# Mutations in a nanobody directed at a bacterial PH domain-containing protein

The surface covered by the nanobody, on a bacterial PH domain-containing protein, comprised two helical segments, neighbouring strands and a proline-containing loop. It offered exposed hydrophobic side chains interspersed with glutamines and charged groups. All structures and binding outcomes below were predicted by computation, and experiments might find otherwise.

Target sequence: MSDLRHPDLEIYIKSRSSEQVIQWLEQVCDSVQVLTQTATSCELELEFCDQYTSASLQQKVSGKAWSSLWFKSNPTPWDTDLDCALLASEQMATQIRCIKAGWEDNQENDESGEQWWRVEDNEKQLIDWKG

Starting nanobody (VHH, 115 residues): QVQLQESGGGLVQPGGSLRLSCAASGSVSSIFFMGWYRQPPGKQREWVATIFRNGNTLYADSVKGRFAISRDNAKNTVYLQMNDLKPEDTAVYYCNALMKGSQSWGQGTQVTVSS

Predicted complex (target, then binder):
């Protein structure tokens, strides 16, 4: 059994505005609908091959340089946050971070900080980051 | 499963052109998008271009205006038209297809741009 598909996905995006992230989503998704929008928050409905998920896009997280993009369910092409982060980093040309997840991670104490994937320039690296 | 077969690589002079092809077979209706990556000698693999289900395309900055990705749905084939080739475009070019829960990669085709 190799079903490692995450039930939702979340990535953190360096130095990209809501408009830039939405422009990327418009390429990747079959449709994008903005449901609500504030200065720092955007709620979206996204379509992937006739399936839909809600998504939340938040600006200025973890200081002011980061956005978070949360797909609240996973009809996406990606099994994991890392799969999404790898493609997003290439296509938006910026650093993407996502929390490292898996059975091994869930069994360990995170007292020194959570482990994250740092993805940039077709490279991935484990780092300690508090998100 | 999806199988990918690349073709069209070769030796070309600077300023020349090549067209790479990537024929997909198997469960092709399951493909979300296809693209091209390349691995220059001694460097990491890098993204080149993607074509999405809706026909939209994206390119790496280093190839914008010189490369064009396209698709022939009747032949289940994606093309990379490479124009104004430069020595730094020398690499093994890989076709990639992303499906829900998996990826497929071609075997790679060598492109060499040299005088």
């Amino acid at each position: 059994m190799s079903d490692l598909r995450h039930p939702d996905l979340e990535i953190y995006i360096k130095s990209r505005s809501s408009e830039q992230v939405i422009q990327w989503l418009e390429q990747v998704c079959d449709s994008v609908q903005v449901l609500t929008q504030t200065a720092t928050s955007c709620e979206l409905e996204l379509e992937f091959c006739d399936q839909y998920t809600s998504a939340s896009l938040q600006q200025k997280v973890s200081g002011k340089a980061w956005s978070s993009l949360w797909f609240k369910s996973n009809p996406t092409p990606w099994d994991t946050d890392l799969d999404c982060a790898l493609l997003a980093s290439e296509q938006m040309a910026t650093q993407i971070r996502c929390i490292k997840a898996g059975w091994e991670d869930n069994q360990e104490n995170d007292e020194s900080g959570e482990q994250w994937w740092r993805v940039e320039d077709n490279e991935k690296q484990l780092i300690d980051w508090k998100g | 499963q999806v199988q990918l077969q690349e073709s069209g690589g070769g030796l070309v002079q600077p300023g020349g052109s090549l067209r790479l092809s990537c024929a997909a077979s198997g469960s092709v209706s399951s493909i979300f998008f296809m693209g091209w990556y390349r691995q220059p000698p001694g460097k990491q693999r890098e993204w080149v271009a993607t074509i999405f289900r809706n026909g939209n395309t994206l390119y790496a900055d280093s190839v914008k205006g010189r490369f064009a990705i396209s698709r022939d749905n009747a032949k289940n084939t994606v093309y990379l038209q490479m124009n104004d080739l430069k020595p730094e475009d020398t690499a093994v070019y890989y076709c990639n297809a992303l499906m829900k829960g998996s990826q497929s990669w071609g075997q790679g085709t060598q492109v060499t741009v040299s005088s």

Residues are numbered sequentially along each chain, without an antibody numbering scheme. In the starting model, the nanobody's CDR1 lay against target Phe48, Cys49, Thr76, Pro77 and Leu87, while CDR2 covered Gln27, Val28 and Gln91. CDR3 reached target Arg5, Gln51, Pro75 and Pro77, and framework residues met Glu90, Gln91 and Glu123. Each variant was made from, and compared with, the best design so far, termed the template.

## L98M

The CDR3 mutation L98M produced a large increase in predicted affinity. Binder Leu98 had packed against Pro77 in the target loop, and methionine kept the same partner. Its unbranched, flexible side chain may have fitted the proline ring more closely, although the unchanged contact did not explain the size of the gain. This variant became the template.

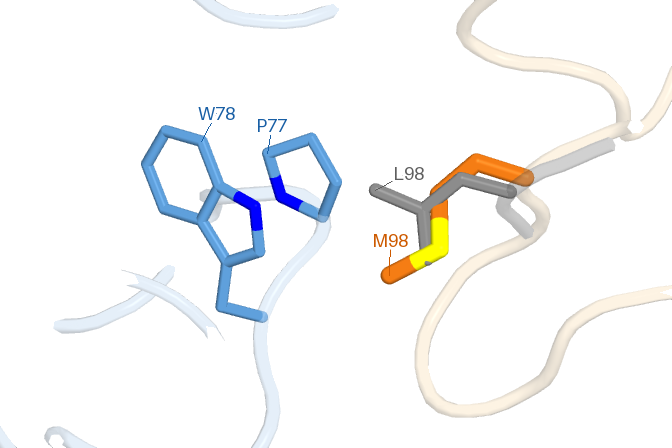
L98M beside target Pro77 and Trp78, with the old side chain in gray, the new one in orange and target residues in blue. Here and below, any dashes link polar atoms that lie close in one sampled model; the description keeps to bonds found in a majority of the models.

## F52L+N56G

Predicted affinity fell sharply with F52L+N56G in CDR2, and the template was kept. Binder Phe52 had rested on target Gln27 and Val28, while Asn56 packed on Gln27 and hydrogen-bonded to the Glu26 backbone. The variant could not be placed reliably on the target. A smaller hydrophobic side chain and the loss of an amide may both have weakened the hold on this helix, but their effects were not separable.

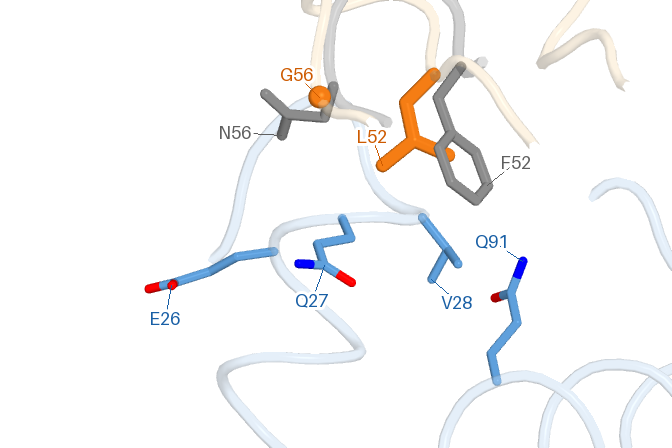
F52L+N56G near target Glu26, Gln27, Val28 and Gln91.

## N54M+G101L

Combining N54M in CDR2 with G101L in CDR3 greatly decreased predicted affinity, and neither was retained. In the template, binder Asn54 hydrogen-bonded to the backbone of target Cys29, and Gly101 formed a main-chain hydrogen bond with target Pro77. No dependable model of the complex emerged. Methionine lacks asparagine's polar amide, and leucine may have crowded the close backbone approach that glycine allowed; either could have been responsible.

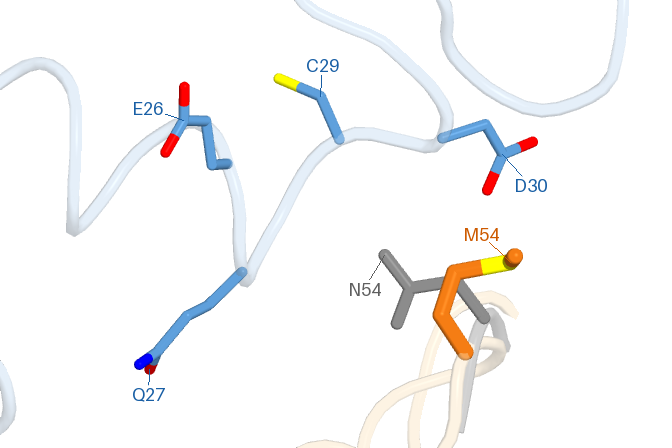
N54M near target Glu26, Gln27, Cys29 and Asp30.

## M99T+K100R

With M99T+K100R in CDR3, predicted affinity increased, and both mutations entered the template. Binder residue 99 only grazed target Pro77, whether methionine or threonine. Arg100, like the lysine before it, packed against target Arg5 despite their shared positive charge, but it lacked the lysine's hydrogen bond to target Gln51. The bond from binder Thr50 to target Gln91 also disappeared. Arginine's flat guanidinium group can stack on another arginine, but the contacts offered no clear explanation, and neither mutation could be credited alone.

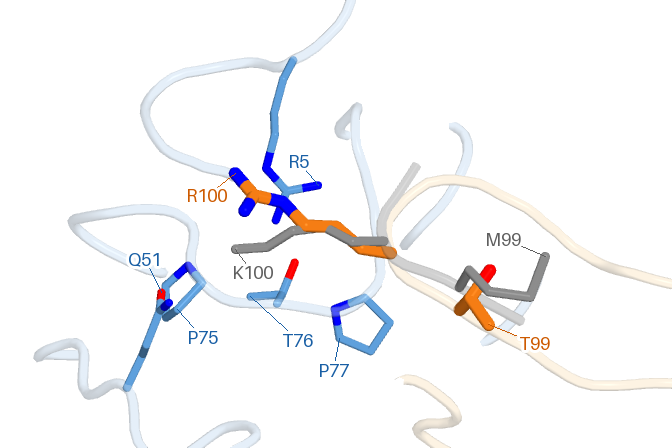
M99T+K100R with target Arg5, Gln51, Pro75, Thr76 and Pro77.

## R53L+R100N

R53L+R100N caused a steep decrease in predicted affinity and was discarded. Binder Arg53 in CDR2 had formed a salt bridge with target Asp30 and packed on Cys49, while Arg100 lay against target Arg5. The variant's binding position was uncertain. Leucine cannot pair with a carboxylate, so loss of the salt bridge was a plausible cause, though the shorter side chain at position 100 may have contributed.

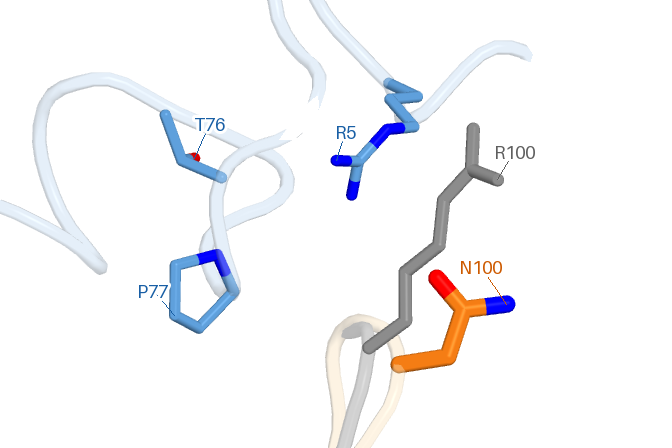
R100N, superimposed on the template's pose, near target Arg5, Thr76 and Pro77.

## F33A+Q103S

The F33A+Q103S variant had lower predicted affinity, leaving the template unchanged. Binder Phe33 in CDR1 had packed on target Leu87, whereas alanine made no persistent contact. Position 103 in CDR3 had no stable target partner before or after. Binder Met98 gained contact with Leu87, but Phe32 lost its contact with target Thr76. Removing the aromatic ring from a hydrophobic patch seemed the likelier cause of the decrease.

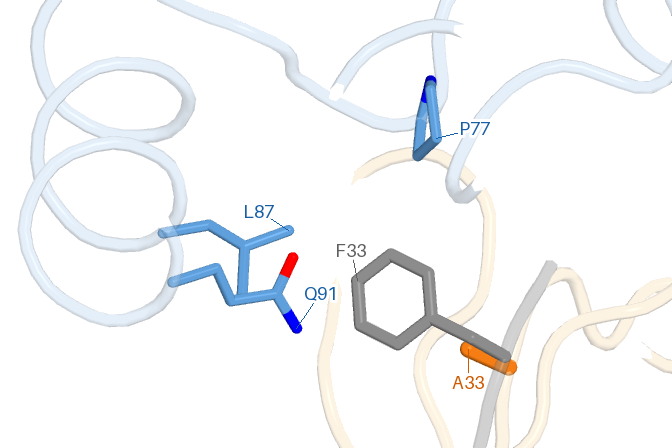
F33A with target Pro77, Leu87 and Gln91.

## F33Y+S102R

Introducing F33Y+S102R raised predicted affinity, and this variant became the template. Binder Tyr33 preserved the packing on target Leu87, also packed on Pro77 and hydrogen-bonded to Trp78. Neither serine nor arginine at CDR3 position 102 engaged the target steadily. Elsewhere, binder Thr50 regained its bond to target Gln91, and Asn54 gained one to the Gln27 backbone. The contacts pointed to tyrosine, which adds a polar hydroxyl to the same ring, although this pair alone could not establish that.

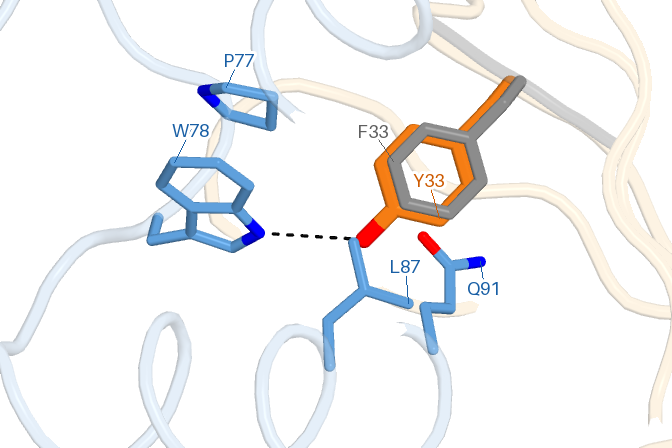
F33Y with target Pro77, Trp78, Leu87 and Gln91.

## R53S+L58Y

A large decrease in predicted affinity followed R53S+L58Y in CDR2, so the template stood. Binder Arg53 had paired with target Asp30 and packed on Cys49, and Leu58 had lain against target Gln27 and Gln91. No trustworthy arrangement was obtained for the variant. This was another loss accompanying removal of the salt bridge, but a bulky tyrosine might also have fitted poorly beside the glutamines.

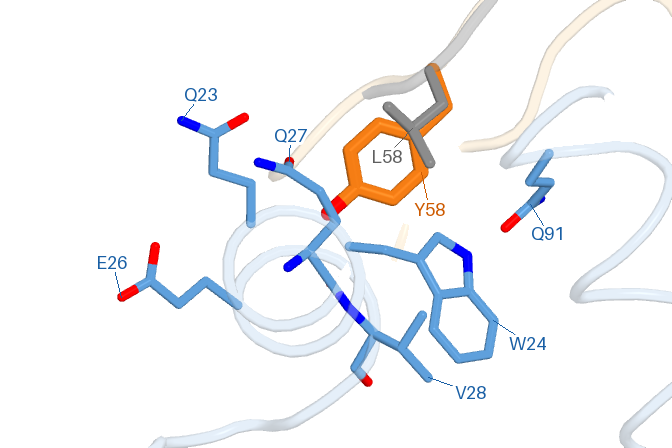
L58Y, overlaid on the template's pose, near target Trp24, Glu26, Gln27, Val28 and Gln91.

## L58N+R100G

L58N+R100G left predicted affinity essentially unchanged and was not adopted. Binder Asn58 exchanged leucine's packing on target Gln27 and Gln91 for a hydrogen bond to Gln91. Arg100 had packed on target Arg5 and bonded to the Pro75 backbone, whereas glycine only brushed Arg5, Pro77 and Asp79. The backbone of binder Thr57 gained a bond to target Gln27, and Met98 lost its packing on Pro77. New polar contacts and relief of charge repulsion may have offset these losses. Arginine at position 100 was evidently dispensable in this combination.

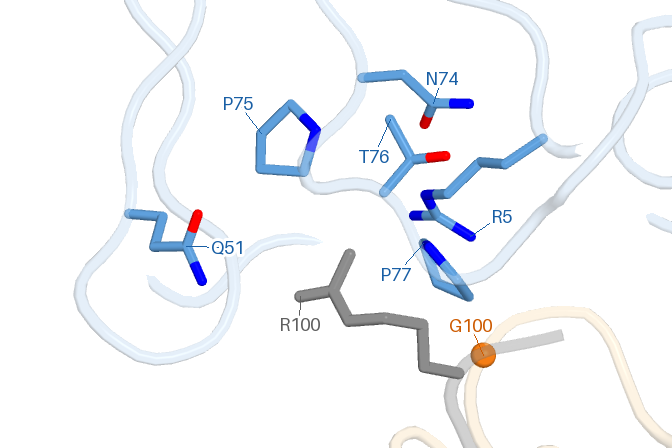
R100G near target Arg5, Gln51, Pro75, Thr76 and Pro77.

## Y33F+R100K

Predicted affinity decreased when Y33F+R100K restored two starting residues, and the template was retained. Binder Phe33 still packed on target Pro77 and Leu87 but could not bond to Trp78. Lys100 stayed against target Arg5 and bonded to Gln51 instead of the Pro75 backbone. Binder Phe52 gained packing on target Gln91, but Thr50, Asn54 and Asn56 lost their bonds to Gln91, the Gln27 backbone and the Glu26 backbone, respectively. The decrease may have reflected this wider loss of hydrogen bonding.

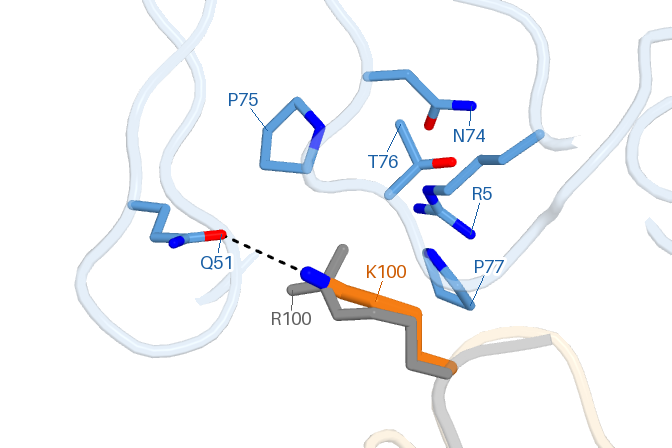
R100K near target Arg5, Gln51, Pro75, Thr76 and Pro77.

## F32V+G101R

F32V+G101R lowered predicted affinity substantially and was set aside. Binder Phe32 in CDR1 had spanned target Phe48, Cys49, Thr76 and Pro77, and Gly101 had bonded through its backbone to Pro77. The modelled complex was unreliable. Valine was probably too small to cover the same patch, and arginine, like leucine earlier, may have obstructed the backbone contact at position 101. Their shares in the loss remained unknown.

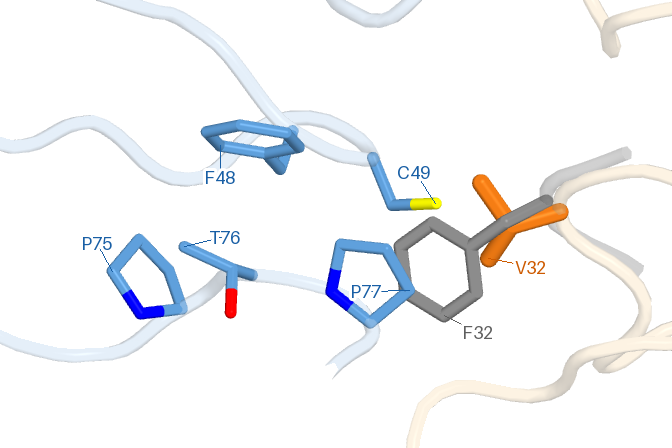
F32V with target Phe48, Cys49, Pro75, Thr76 and Pro77.

## F32N

On its own, F32N decreased predicted affinity, and phenylalanine was kept. Binder Asn32 still packed on target Pro77 but no longer on Phe48, Cys49 or Thr76. This single mutation suggested that a large nonpolar ring suited the patch because it could join the target's strand and loop surfaces, which a short polar side chain could not.

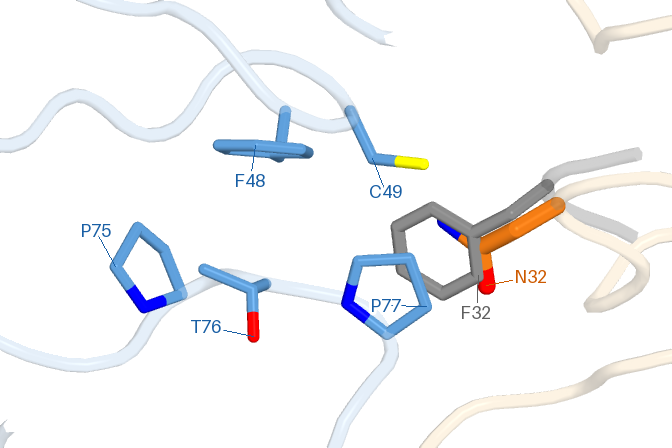
F32N with target Phe48, Cys49, Pro75, Thr76 and Pro77.

## T50G+R100S

For T50G+R100S, the decrease in predicted affinity was large, and the template remained. Binder Thr50 in CDR2 had hydrogen-bonded to target Gln91, while Arg100 contacted Arg5 and the Pro75 backbone. The variant had no well-defined placement. Because glycine had been tolerated at position 100 alongside L58N, suspicion fell more on T50G. An earlier variant had improved while losing the Gln91 bond, however, so threonine may also have helped to support the nanobody's own structure.

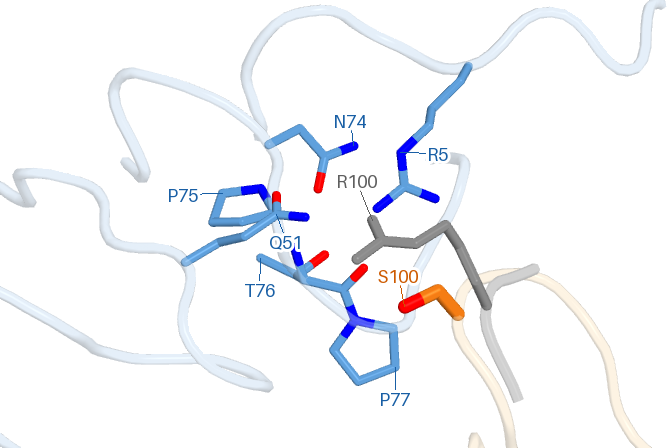
R100S, placed on the template's pose, near target Arg5, Gln51, Pro75, Thr76 and Pro77.

## Y33V+N54Y

The pair Y33V+N54Y markedly reduced predicted affinity and was not carried forward. Binder Tyr33 had engaged target Pro77, Trp78 and Leu87, and Asn54 had bonded to the backbones of target Glu26, Gln27 and Cys29. The variant's orientation on the target could not be established. Valine offered neither ring nor hydroxyl, and tyrosine probably could not reproduce the compact amide's fit against the main chain.

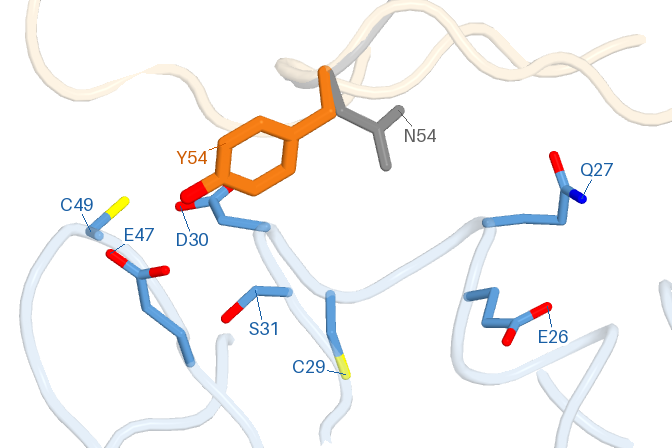
N54Y, superimposed on the template's pose, near target Glu26, Gln27, Cys29 and Asp30.

## Y33F

The lone reversion Y33F decreased predicted affinity, so Tyr33 stayed. Phenylalanine packed on target Leu87 but lost the Pro77 packing and the Trp78 hydrogen bond. Binder Thr50 lost its bond to target Gln91, and Asn54 its bonds to the Gln27 and Cys29 backbones. New packing by binder Phe52, Arg53 and Arg100, on target Gln91, Asp30 and Pro75 respectively, did not compensate. With Arg102 still present, this variant isolated a benefit of the hydroxyl, which may also have steadied nearby CDR2 contacts.

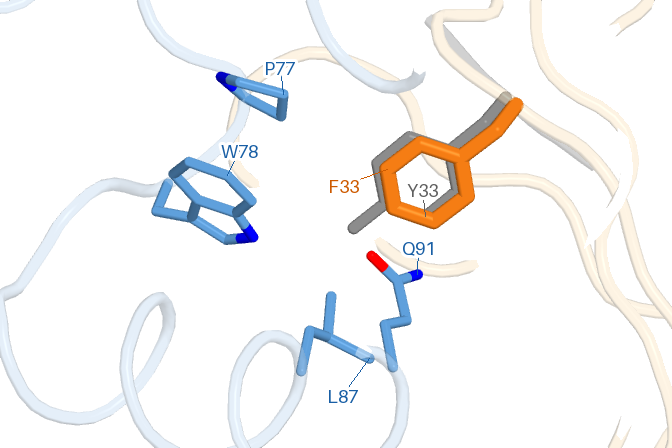
Y33F with target Pro77, Trp78, Leu87 and Gln91.

## Y33F+F52Y

Predicted affinity dropped steeply with Y33F+F52Y, and the template was kept. Binder Phe33 again retained only its packing on target Leu87. Tyr52 preserved the packing on target Gln27 and Val28 and added a hydrogen bond to Gln91. Binder Arg53 gained packing on target Asp30, while Asn54 lost its bond to the Gln27 backbone. The decrease exceeded that for Y33F alone, suggesting that the hydroxyl at position 52 carried a cost of its own.

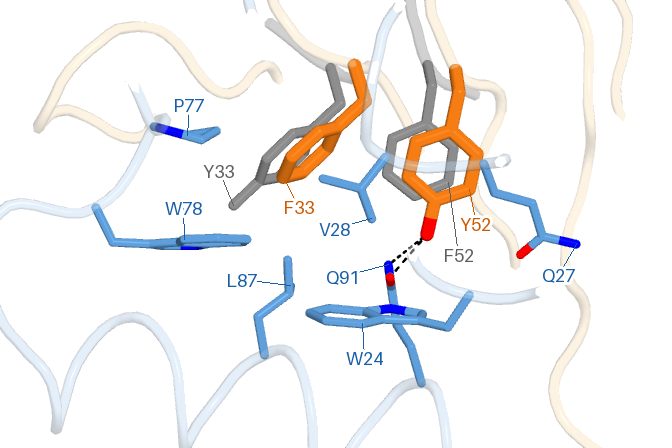
Y33F+F52Y with target Trp24, Gln27, Val28, Pro77, Trp78, Leu87 and Gln91.

## F52Y

F52Y alone also decreased predicted affinity and was not retained. Binder Tyr52 packed on target Gln27 and Val28 as phenylalanine had, and again bonded to Gln91. The contacts did not account for the loss. One possibility was that the new bond failed to repay the cost of stripping water from the hydroxyl.

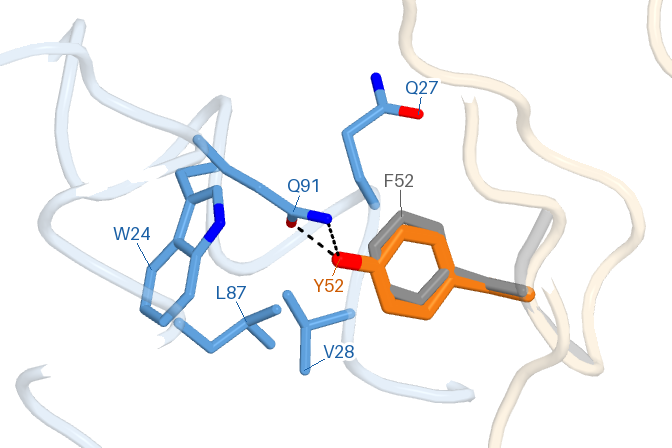
F52Y with target Trp24, Gln27, Val28, Leu87 and Gln91.

## The final design

The best design carried F33Y+L98M+M99T+K100R+S102R. Its predicted affinity was much higher than that of the starting nanobody, and its interface was modelled with confidence.

Final sequence: QVQLQESGGGLVQPGGSLRLSCAASGSVSSIFYMGWYRQPPGKQREWVATIFRNGNTLYADSVKGRFAISRDNAKNTVYLQMNDLKPEDTAVYYCNAMTRGRQSWGQGTQVTVSS

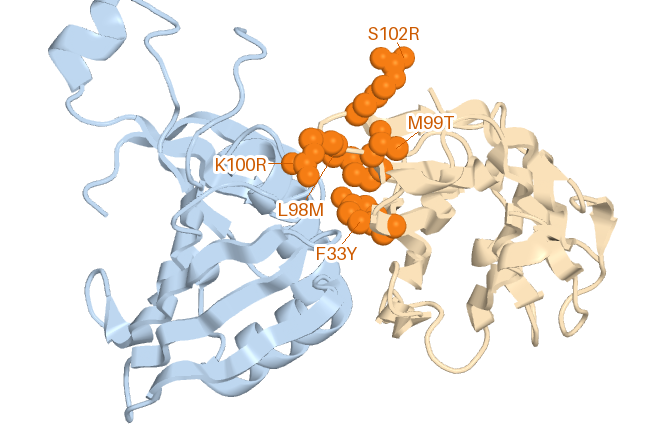
The final complex, with the target in pale blue, the nanobody in pale orange and side chains that differ from the start as orange spheres.

## What the predictions favored on this target

Single mutations gave the clearest preferences. Around target Pro77, the predictions favored binder Phe32 reaching Phe48 and Cys49, a flexible Met98 against the proline, and Tyr33 covering Leu87 while bonding to Trp78. Against target Gln27 and Val28, they favored phenylalanine over tyrosine at binder position 52. An added hydroxyl thus helped at one site and hurt at another, although it formed a hydrogen bond at both.

Paired mutations gave less certain support for keeping binder Arg53 opposite target Asp30, the compact amides of Asn54 and Asn56 against the target backbone, Thr50 beside Gln91, and glycine at position 101 beside Pro77. Framework Tyr37 and Trp47 contacted the target's Glu90–Gln91 region but were never varied. Binder positions 58 and 100 tolerated one joint replacement, and no separate benefit was established for Thr99, Arg100 or Arg102.

Overall, the predictions argued against shrinking the aromatic residues at binder positions 32, 33 and 52, removing the positive charge at 53, or placing bulky side chains at 54 and 101, where the nanobody met the target's main chain.